The antibody covered a face of thioredoxin that ran from an acidic patch, across the tryptophan and proline by the active site, to a short strand and the loop beyond it.

The target sequence: MSELIQEIIGEEEFNNALSGDMPVVVDFWATWCGPCRMQAPILEEFAKEAQGKAKVVKVDVDENEAIAAKYNIMSIPTLMVFKNGESAEKSVGLTSAAKLSEMVLKHV

The starting heavy and light variable domains: VH: EVKLVESGGGLVQPGGSLRLSCATSGFDFEEYSTAWVRQPPGKALEWLAFIYGGGDVETTDYSASVKGRFTISRDNSQSILYLQMNTLRAEDSATYYCARITAAPDGHPYWGQGTLVTVSA VL: QVLMTQTPLSLPVSLGDQASISCRSSQSLLSSYRNSYIEWYLQKPGQSPKLLIYKASNRESGVPDRFSGSGSGTDFTLKISRVEAEDLGVYYCFQRTQFPFTFGGGTKLEIK

Backbone model:
């Protein structure tokens, strides 16, 4: 597991991760999902480049069913950007590095 | 109401090809993952191919039994899922189902009624 | 791929009997979060499979409480405490820890 990317377990940890002033990128994923594994290195590289500017977390939808339901996650991978605890951007499907950067930089 | 209706099954010779269609309605087709599953007569269900929702580039997963012979695809504008089956073998004879899959915890697969494919000399 | 071995293949019962169906996976289905990703389905003749149990022991909404799932890792059991006529059909275990997702060979629950 990347030191820069927090894996979320439960709603309390999720809500704590959304606190603060920085935008938070949430990767909704599952272990069986091939494209989610392709998304992972893109997120790792983004997390390195965005240190101090944006936070990156992962939410396994199979382990965090309440969170996935709350945000109507119907397919994976899904990336969401949160700002000030509220959903600001959403991209369903494998998201390119360029699109990820564009979505996040709007809210830095 | 969510609906999935398979079509395109039939009798085909070994080595032949067949294209199955799954007409869908009642949900936002582009945003959902969909799949093909088959069941040979009197045998277990077998998951074949999975196409992930969203994205500018289609992403898919295949079982080893069909990888390289079968291709899952979709037409988002018409809300149709496809399975192109090439190099058919007798062991591909089965009822083929399409399914809508969701990651949501209150979601369960929605299945079509199936379409029968028989591969026989 | 993950092999799912179901036993027995056929389970004749009288109505009101307890029924027990076993499923063994060739690999652990236990997630790093300690959940086992096995589901149980019932398929009645001419119908699509219907979900009964997910994550080894969680009953799907609307499924009677006479159905229960147990087990962890590689060994799993579905029990029916009092078989009713509507419970007859073919039961499948199913794993979704890795693609391709795989089903067990099925257990036909039928009247003696």
């Amino acid at each position: 597991m990347s030191e820069l990317i927090q894996e979320i377990i439960g709603e309390e940890e999720f809500n704590n991760a959304l606190s603060g002033d920085m935008p938070v990128v949430v990767d909704f994923w599952a272990t069986w999902c091939g494209p989610c594994r392709m998304q992972a290195p893109i997120l790792e590289e983004f997390a390195k480049e965005a240190q101090g500017k944006a936070k990156v977390v992962k939410v396994d939808v199979d382990e965090n069913e309440a969170i996935a339901a709350k945000y109507n996650i119907m397919s994976i991978p899904t990336l969401m950007v949160f700002k000030n605890g509220e959903s600001a951007e959403k991209s369903v499907g494998l998201t390119s590095a360029a699109k990820l950067s564009e979505m996040v930089l709007k809210h830095v | 109401e969510v609906k999935l209706v398979e079509s395109g099954g039939g009798l085909v010779q070994p080595g032949g090809s067949l294209r199955l269609s799954c007409a869908t309605s009642g949900f936002d087709f582009e945003e959902y993952s969909t799949a093909w599953v088959r069941q040979p007569p009197g045998k277990a269900l077998e998951w074949l191919a999975f196409i992930y929702g969203g994205g500018d580039v289609e992403t898919t997963d295949y079982s080893a039994s069909v990888k390289g012979r079968f291709t899952i695809s979709r037409d988002n504008s018409q809300s149709i899922l496809y399975l192109q089956m090439n190099t058919l073998r007798a062991e591909d004879s089965a009822t083929y189902y399409c399914a809508r899959i969701t990651a949501a915890p209150d979601g369960h697969p929605y299945w079509g009624q199936g379409t029968l494919v028989t591969v026989s000399a | 791929q993950v092999l799912m071995t179901q036993t027995p293949l056929s389970l004749p019962v009288s109505l009101g009997d307890q029924a027990s169906i076993s499923c063994r996976s060739s690999q652990s289905l236990l997630s790093s979060y300690r959940n086992s990703y096995i589901e149980w389905y019932l398929q009645k003749p001419g119908q699509s499979p219907k979900l009964l149990i997910y994550k080894a022991s969680n009953r799907e909404s609307g499924v009677p409480d006479r159905f229960s799932g147990s087990g962890s890792g590689t060994d799993f059991t579905l029990k029916i405490s009092r078989v009713e006529a509507e419970d007859l059909g073919v039961y499948y275990c199913f794993q979704r820890t890795q693609f391709p997702f795989t089903f067990g060979g099925g257990t036909k629950l039928e009247i003696k």

None of these antibodies was made or assayed, so all structures and effects on binding are predictions. Numbering is sequential along each chain; antibody residues are marked heavy or light, and unmarked residues are thioredoxin's.

Round 1 combined heavy S33R with light N35H and Y54F. Heavy Ser33 had hydrogen-bonded to Ser75 and light Asn35 to Glu63, while light Tyr54 had no lasting contact. The set was predicted to destabilize the complex severely, and the starting design remained the parent. The variant could not be placed reliably on the target, though larger side chains may have crowded two small polar sites.

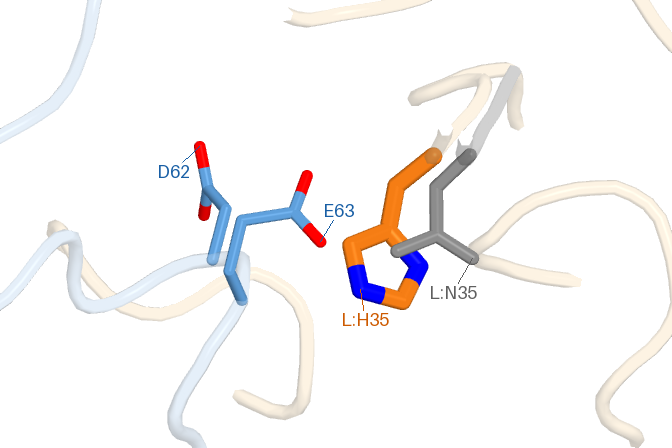
Light N35H, overlaid on the parent's pose, is shown by Asp62 and Glu63, with the old side chain gray, the new one orange and the target blue. Here and below, any dashes link polar atoms that lie close in one sampled model; a bond that most other predictions lack is treated as absent in the text.

Round 2 made light S31T and S32K in CDR-L1. The first serine had hydrogen-bonded to Glu63, and the second had no regular partner. The pair was predicted to strengthen binding and was kept. Light Thr31 preserved the hydrogen bond, and light Lys32 formed a salt bridge with Glu7. Placing a positive charge at an unused position beside an acidic surface probably explained the gain.

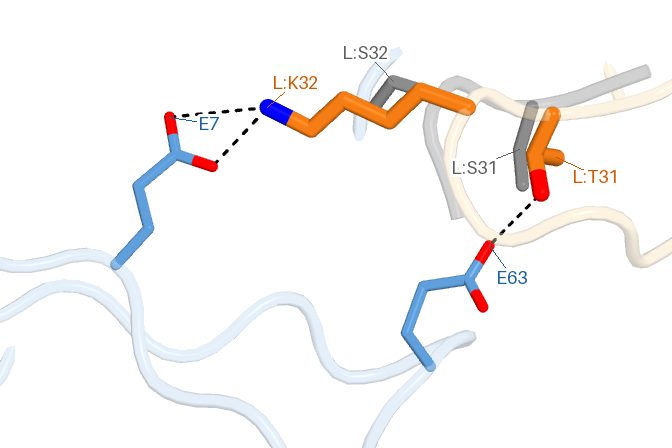
Light S31T and S32K are shown with Glu7 and Glu63.

Round 3 introduced heavy G55S and D56E in CDR-H2. The glycine had shared a backbone hydrogen bond with Val92, whereas the aspartate made no consistent contact. These mutations were expected to help, and the variant became the parent. Heavy Ser55 only grazed Val92, heavy Glu56 brushed Leu94, Thr95, Ser96 and Lys99, and heavy Tyr52 gained packing against Ile76. Glutamate's longer reach may have mattered, but such faint contacts explained little.

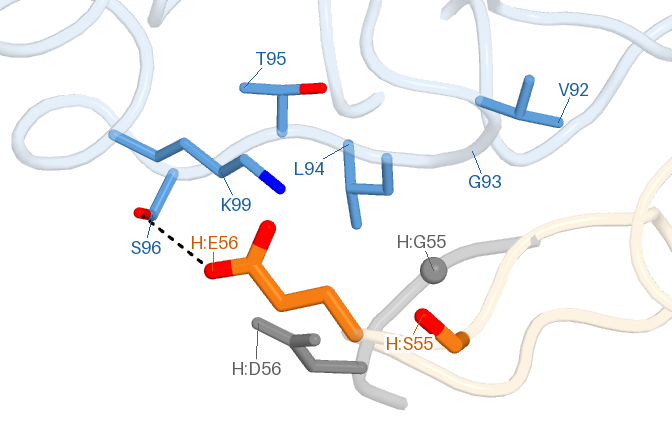
Heavy G55S and D56E appear beside Val92 through Ser96 and Lys99.

Round 4 paired heavy G54M, at a glycine that skimmed Val92 and Gly93, with light F101R, at a ring resting on Trp32. Binding was predicted to weaken sharply, and both were dropped. Heavy Met54 hardly met Val92. Light Arg101 and nearby light residues packed against Trp32, but heavy Phe50 and Tyr52 lost it. A charge within this aromatic cluster may have been costly, as may the methionine's bulk.

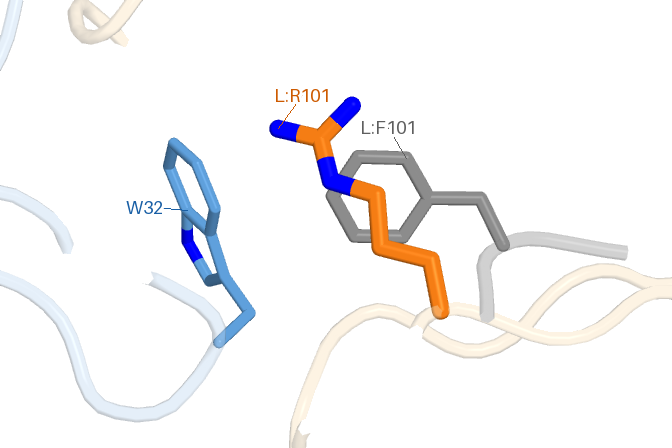
Light F101R is shown against Trp32.

Round 5 brought heavy G53F and S55D with light T97S. The backbone of heavy Gly53 had bonded to Ser75, heavy Ser55 had grazed Val92, and light Thr97 had brushed the target's Thr31 and Trp32. Predicted to stabilize the complex, all three were carried forward. Heavy Phe53 and Asp55 packed against Val92, the aspartate also hydrogen-bonding to its backbone, and the backbone of light Ser97 bonded to the target's Thr31. Heavy Glu56 engaged Ser96 and Lys99, while Ser75 traded heavy Ser33 for the backbone of heavy Glu31. Closer pairing with the target's strand was a plausible cause.

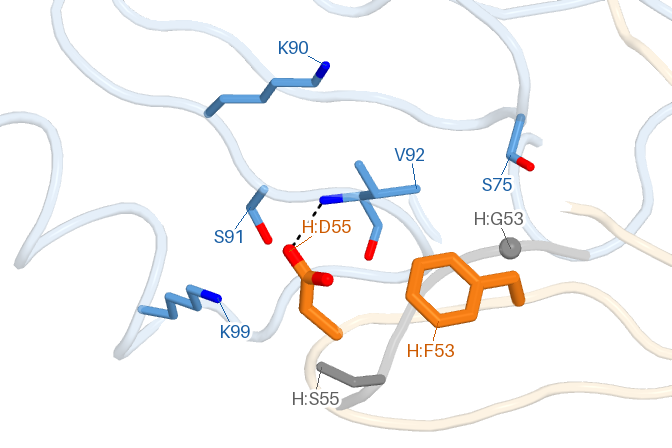
Heavy G53F and S55D are drawn with Ser75, Lys90, Ser91, Val92 and Lys99.

Round 6 tried heavy T102I and light R96K. The threonine lay at the fringe of Met74, and the arginine formed a salt bridge with Asp62. The pair was predicted to be very harmful and was discarded. Heavy Ile102 stayed marginal, light Lys96 merely brushed Trp32, and heavy-chain packing on Trp32, Cys33 and Pro35 thinned. Charge alone apparently could not hold the bridge without arginine's reach and forked tip.

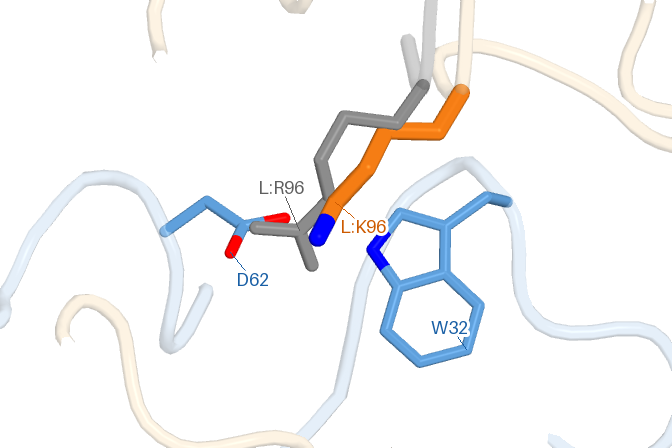
Light R96K is shown with Trp32 and Asp62.

In round 7, heavy T102W replaced the same threonine, and light F101Y added a hydroxyl to the ring on Trp32. This was expected to hurt, so the parent stood. Light Tyr101 kept the packing and bonded to the backbone of Trp32, which heavy Trp102 scarcely reached. However, heavy Tyr52 lost Trp32 and Cys33, and heavy Glu31 lost Ser75, suggesting that added bulk had displaced neighbours.

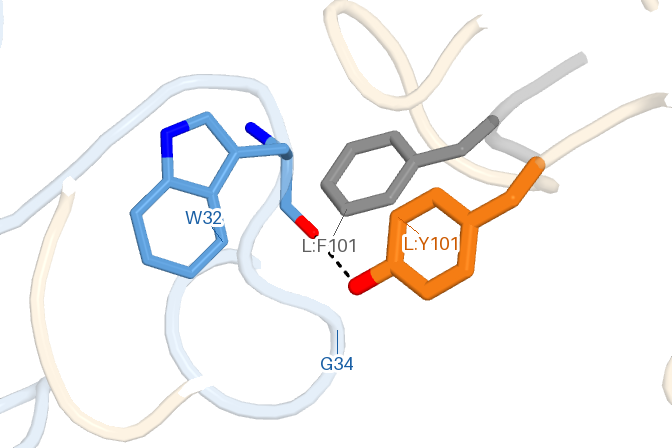
Light F101Y appears beside Trp32 and Gly34.

Round 8 shortened three side chains through heavy E30S, F53A and T102A. The glutamate had no persistent contact, the phenylalanine lay against Val92, and the threonine grazed Met74. Together they were predicted to boost binding, giving a new parent. Heavy Ser30 remained free and both alanines touched the target only lightly. Heavy Asp55 gained a salt bridge with Lys99, although heavy Ala103 lost Ile76. Smaller residues perhaps let CDR-H2 settle more favorably.

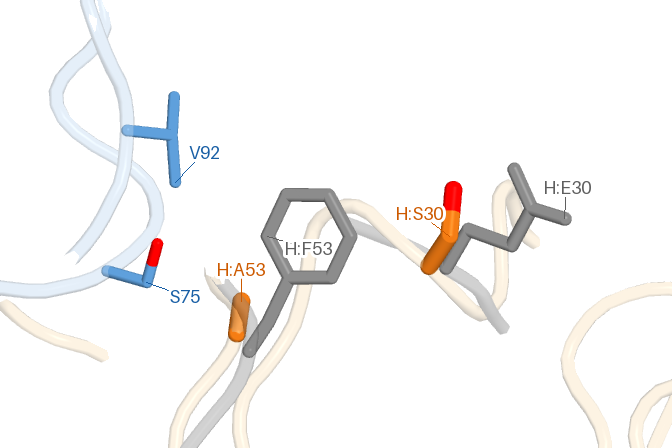
Heavy F53A and E30S are shown with Ser75 and Val92.

Round 9 combined heavy D28T and S33D with light R96T. Heavy Asp28 had no partner, heavy Ser33 just reached Ser75, and light Arg96 bridged to Asp62. The set was predicted to diminish binding and was not kept. Heavy Thr28 stayed free and heavy Asp33 hydrogen-bonded to Ser75, but heavy Glu31 lost its own bond there. Light Thr96 gave up the salt bridge, a likely cost.

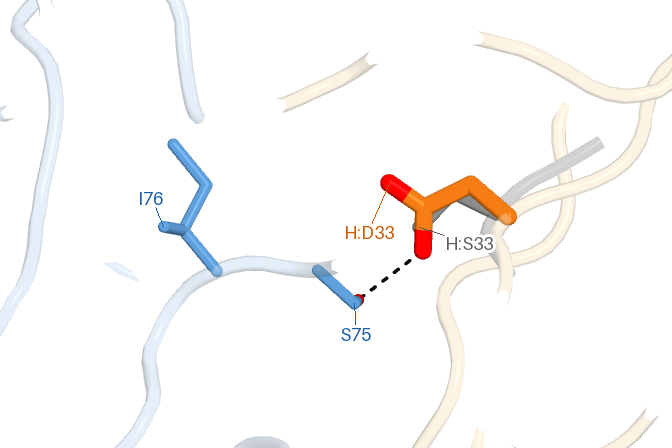
Heavy S33D is drawn near Ser75 and Ile76.

Round 10 made heavy Y52F, at a ring lying on Trp32, Cys33 and Pro35, and light T31S, at a hydroxyl bonded to Glu63. The mutations were predicted to be harmless but offered no clear gain, leaving the parent unchanged. Both new residues kept those contacts, suggesting that the ring mattered at the first site and the hydroxyl at the second.

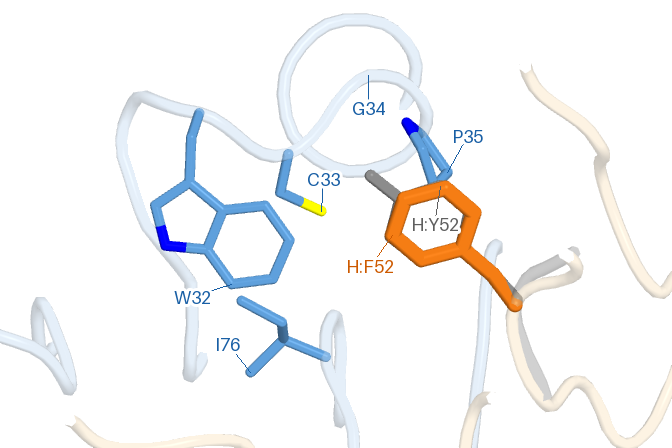
Heavy Y52F is shown with Trp32 through Pro35 and Ile76.

Round 11 joined heavy H108L and P109L, both without stable target contacts, to light R96T at the partner of Asp62. The variant was predicted to weaken binding and was set aside. Neither leucine engaged the target. Despite new light-chain hydrogen bonds to Glu7 and the Asp62 backbone, the salt bridge vanished and light Thr31 lost Glu63, probably a poor trade.

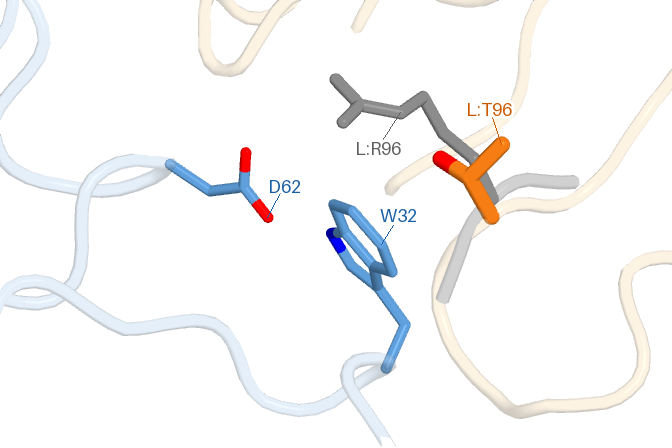
Light R96T appears with Trp32 and Asp62.

Round 12 paired heavy S33D, at the serine near Ser75, with light Y33R, at a ring packed against Ile9 and Glu63. They were predicted to destabilize the complex and were dropped. Heavy Asp33 bonded to Ser75 and light Arg33 to Glu63, but the Ile9 contact went, heavy Glu31 lost Ser75, and heavy Tyr52 left Trp32 and Cys33. New polar bonds seemingly failed to repay the lost packing.

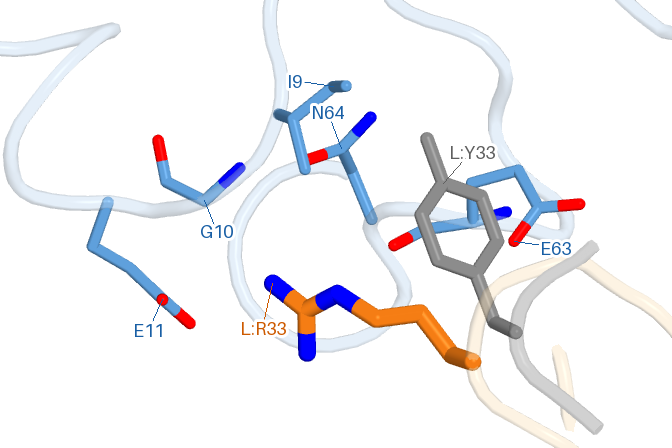
Light Y33R is shown near Ile9, Glu11 and Glu63, with the parent overlaid on the variant's pose.

Round 13 tested light R96T with light F99M, altering the Asp62 partner and a ring at the edge of Trp32. This combination was expected to hurt, and the parent was retained. Both new residues only skimmed Trp32. Every variant lacking light Arg96 had lost the bridge and fared worse, which implicated it, although it was never mutated alone.

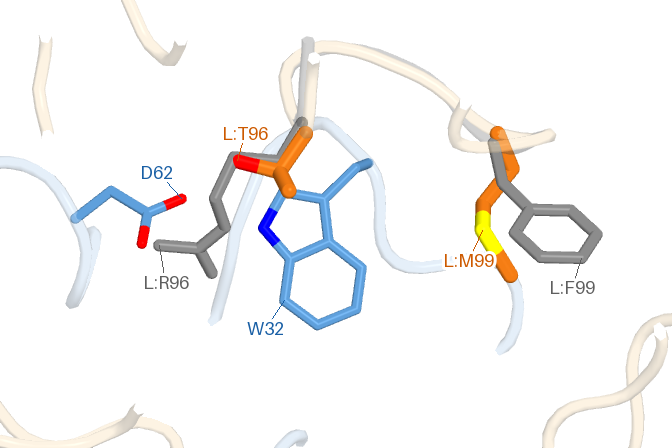
Light R96T and F99M are drawn with Trp32 and Asp62.

Round 14 made heavy S33D beside Ser75, heavy P105G at a proline grazing Glu65, and light Y33R at the ring on Ile9 and Glu63. The trio was predicted to be harmful and was rejected. Heavy Gly105 still grazed Glu65, while the other two bonded as in round 12, with the same losses. Extra loop flexibility apparently offered no rescue.

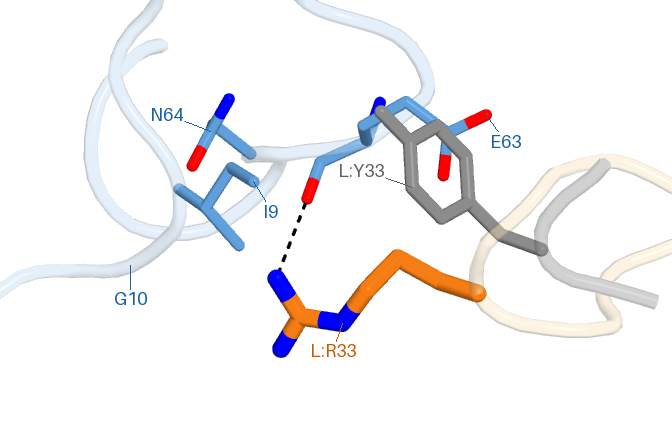
Light Y33R appears by Ile9, Glu63 and Asn64, with the parent overlaid on the variant's pose.

The best design came from round 8 and was predicted to bind far better than the start, with a confidently modelled interface. It carried heavy E30S, G53A, G55D, D56E and T102A, and light S31T, S32K and T97S.

Its sequence: VH: EVKLVESGGGLVQPGGSLRLSCATSGFDFSEYSTAWVRQPPGKALEWLAFIYAGDEVETTDYSASVKGRFTISRDNSQSILYLQMNTLRAEDSATYYCARIAAAPDGHPYWGQGTLVTVSA VL: QVLMTQTPLSLPVSLGDQASISCRSSQSLLTKYRNSYIEWYLQKPGQSPKLLIYKASNRESGVPDRFSGSGSGTDFTLKISRVEAEDLGVYYCFQRSQFPFTFGGGTKLEIK

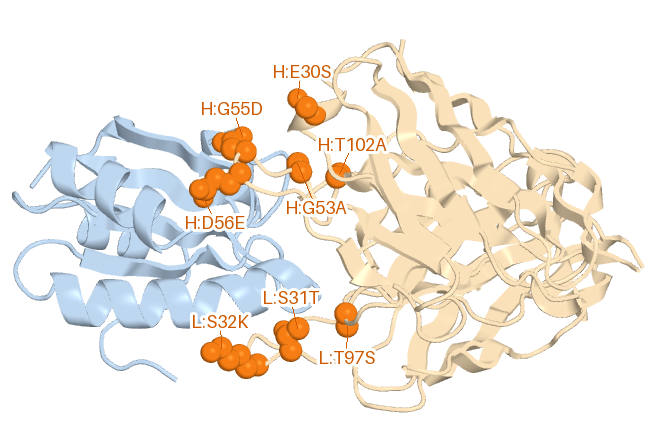
The final complex is shown with thioredoxin pale blue, the antibody pale orange and the mutated side chains as orange spheres.

Overall, the predictions favored aromatic rings at heavy 50, heavy 52 and light 101 around Trp32. The acidic patch suited light Arg96 opposite Asp62, light Lys32 opposite Glu7, and hydrogen-bond donors at light 31, 35 and 37 around Glu63, with light Tyr33 covering Ile9. Acidic residues at heavy 55 and 56 suited the stretch from Val92 to Lys99, alongside small residues at heavy 53 and 102 and a backbone bond from heavy Ala103 to Met74. Judging from mutations made in groups, the predictions disfavored replacing light Arg96, putting arginine at light 33 or 101, charging heavy 33, or enlarging heavy 102.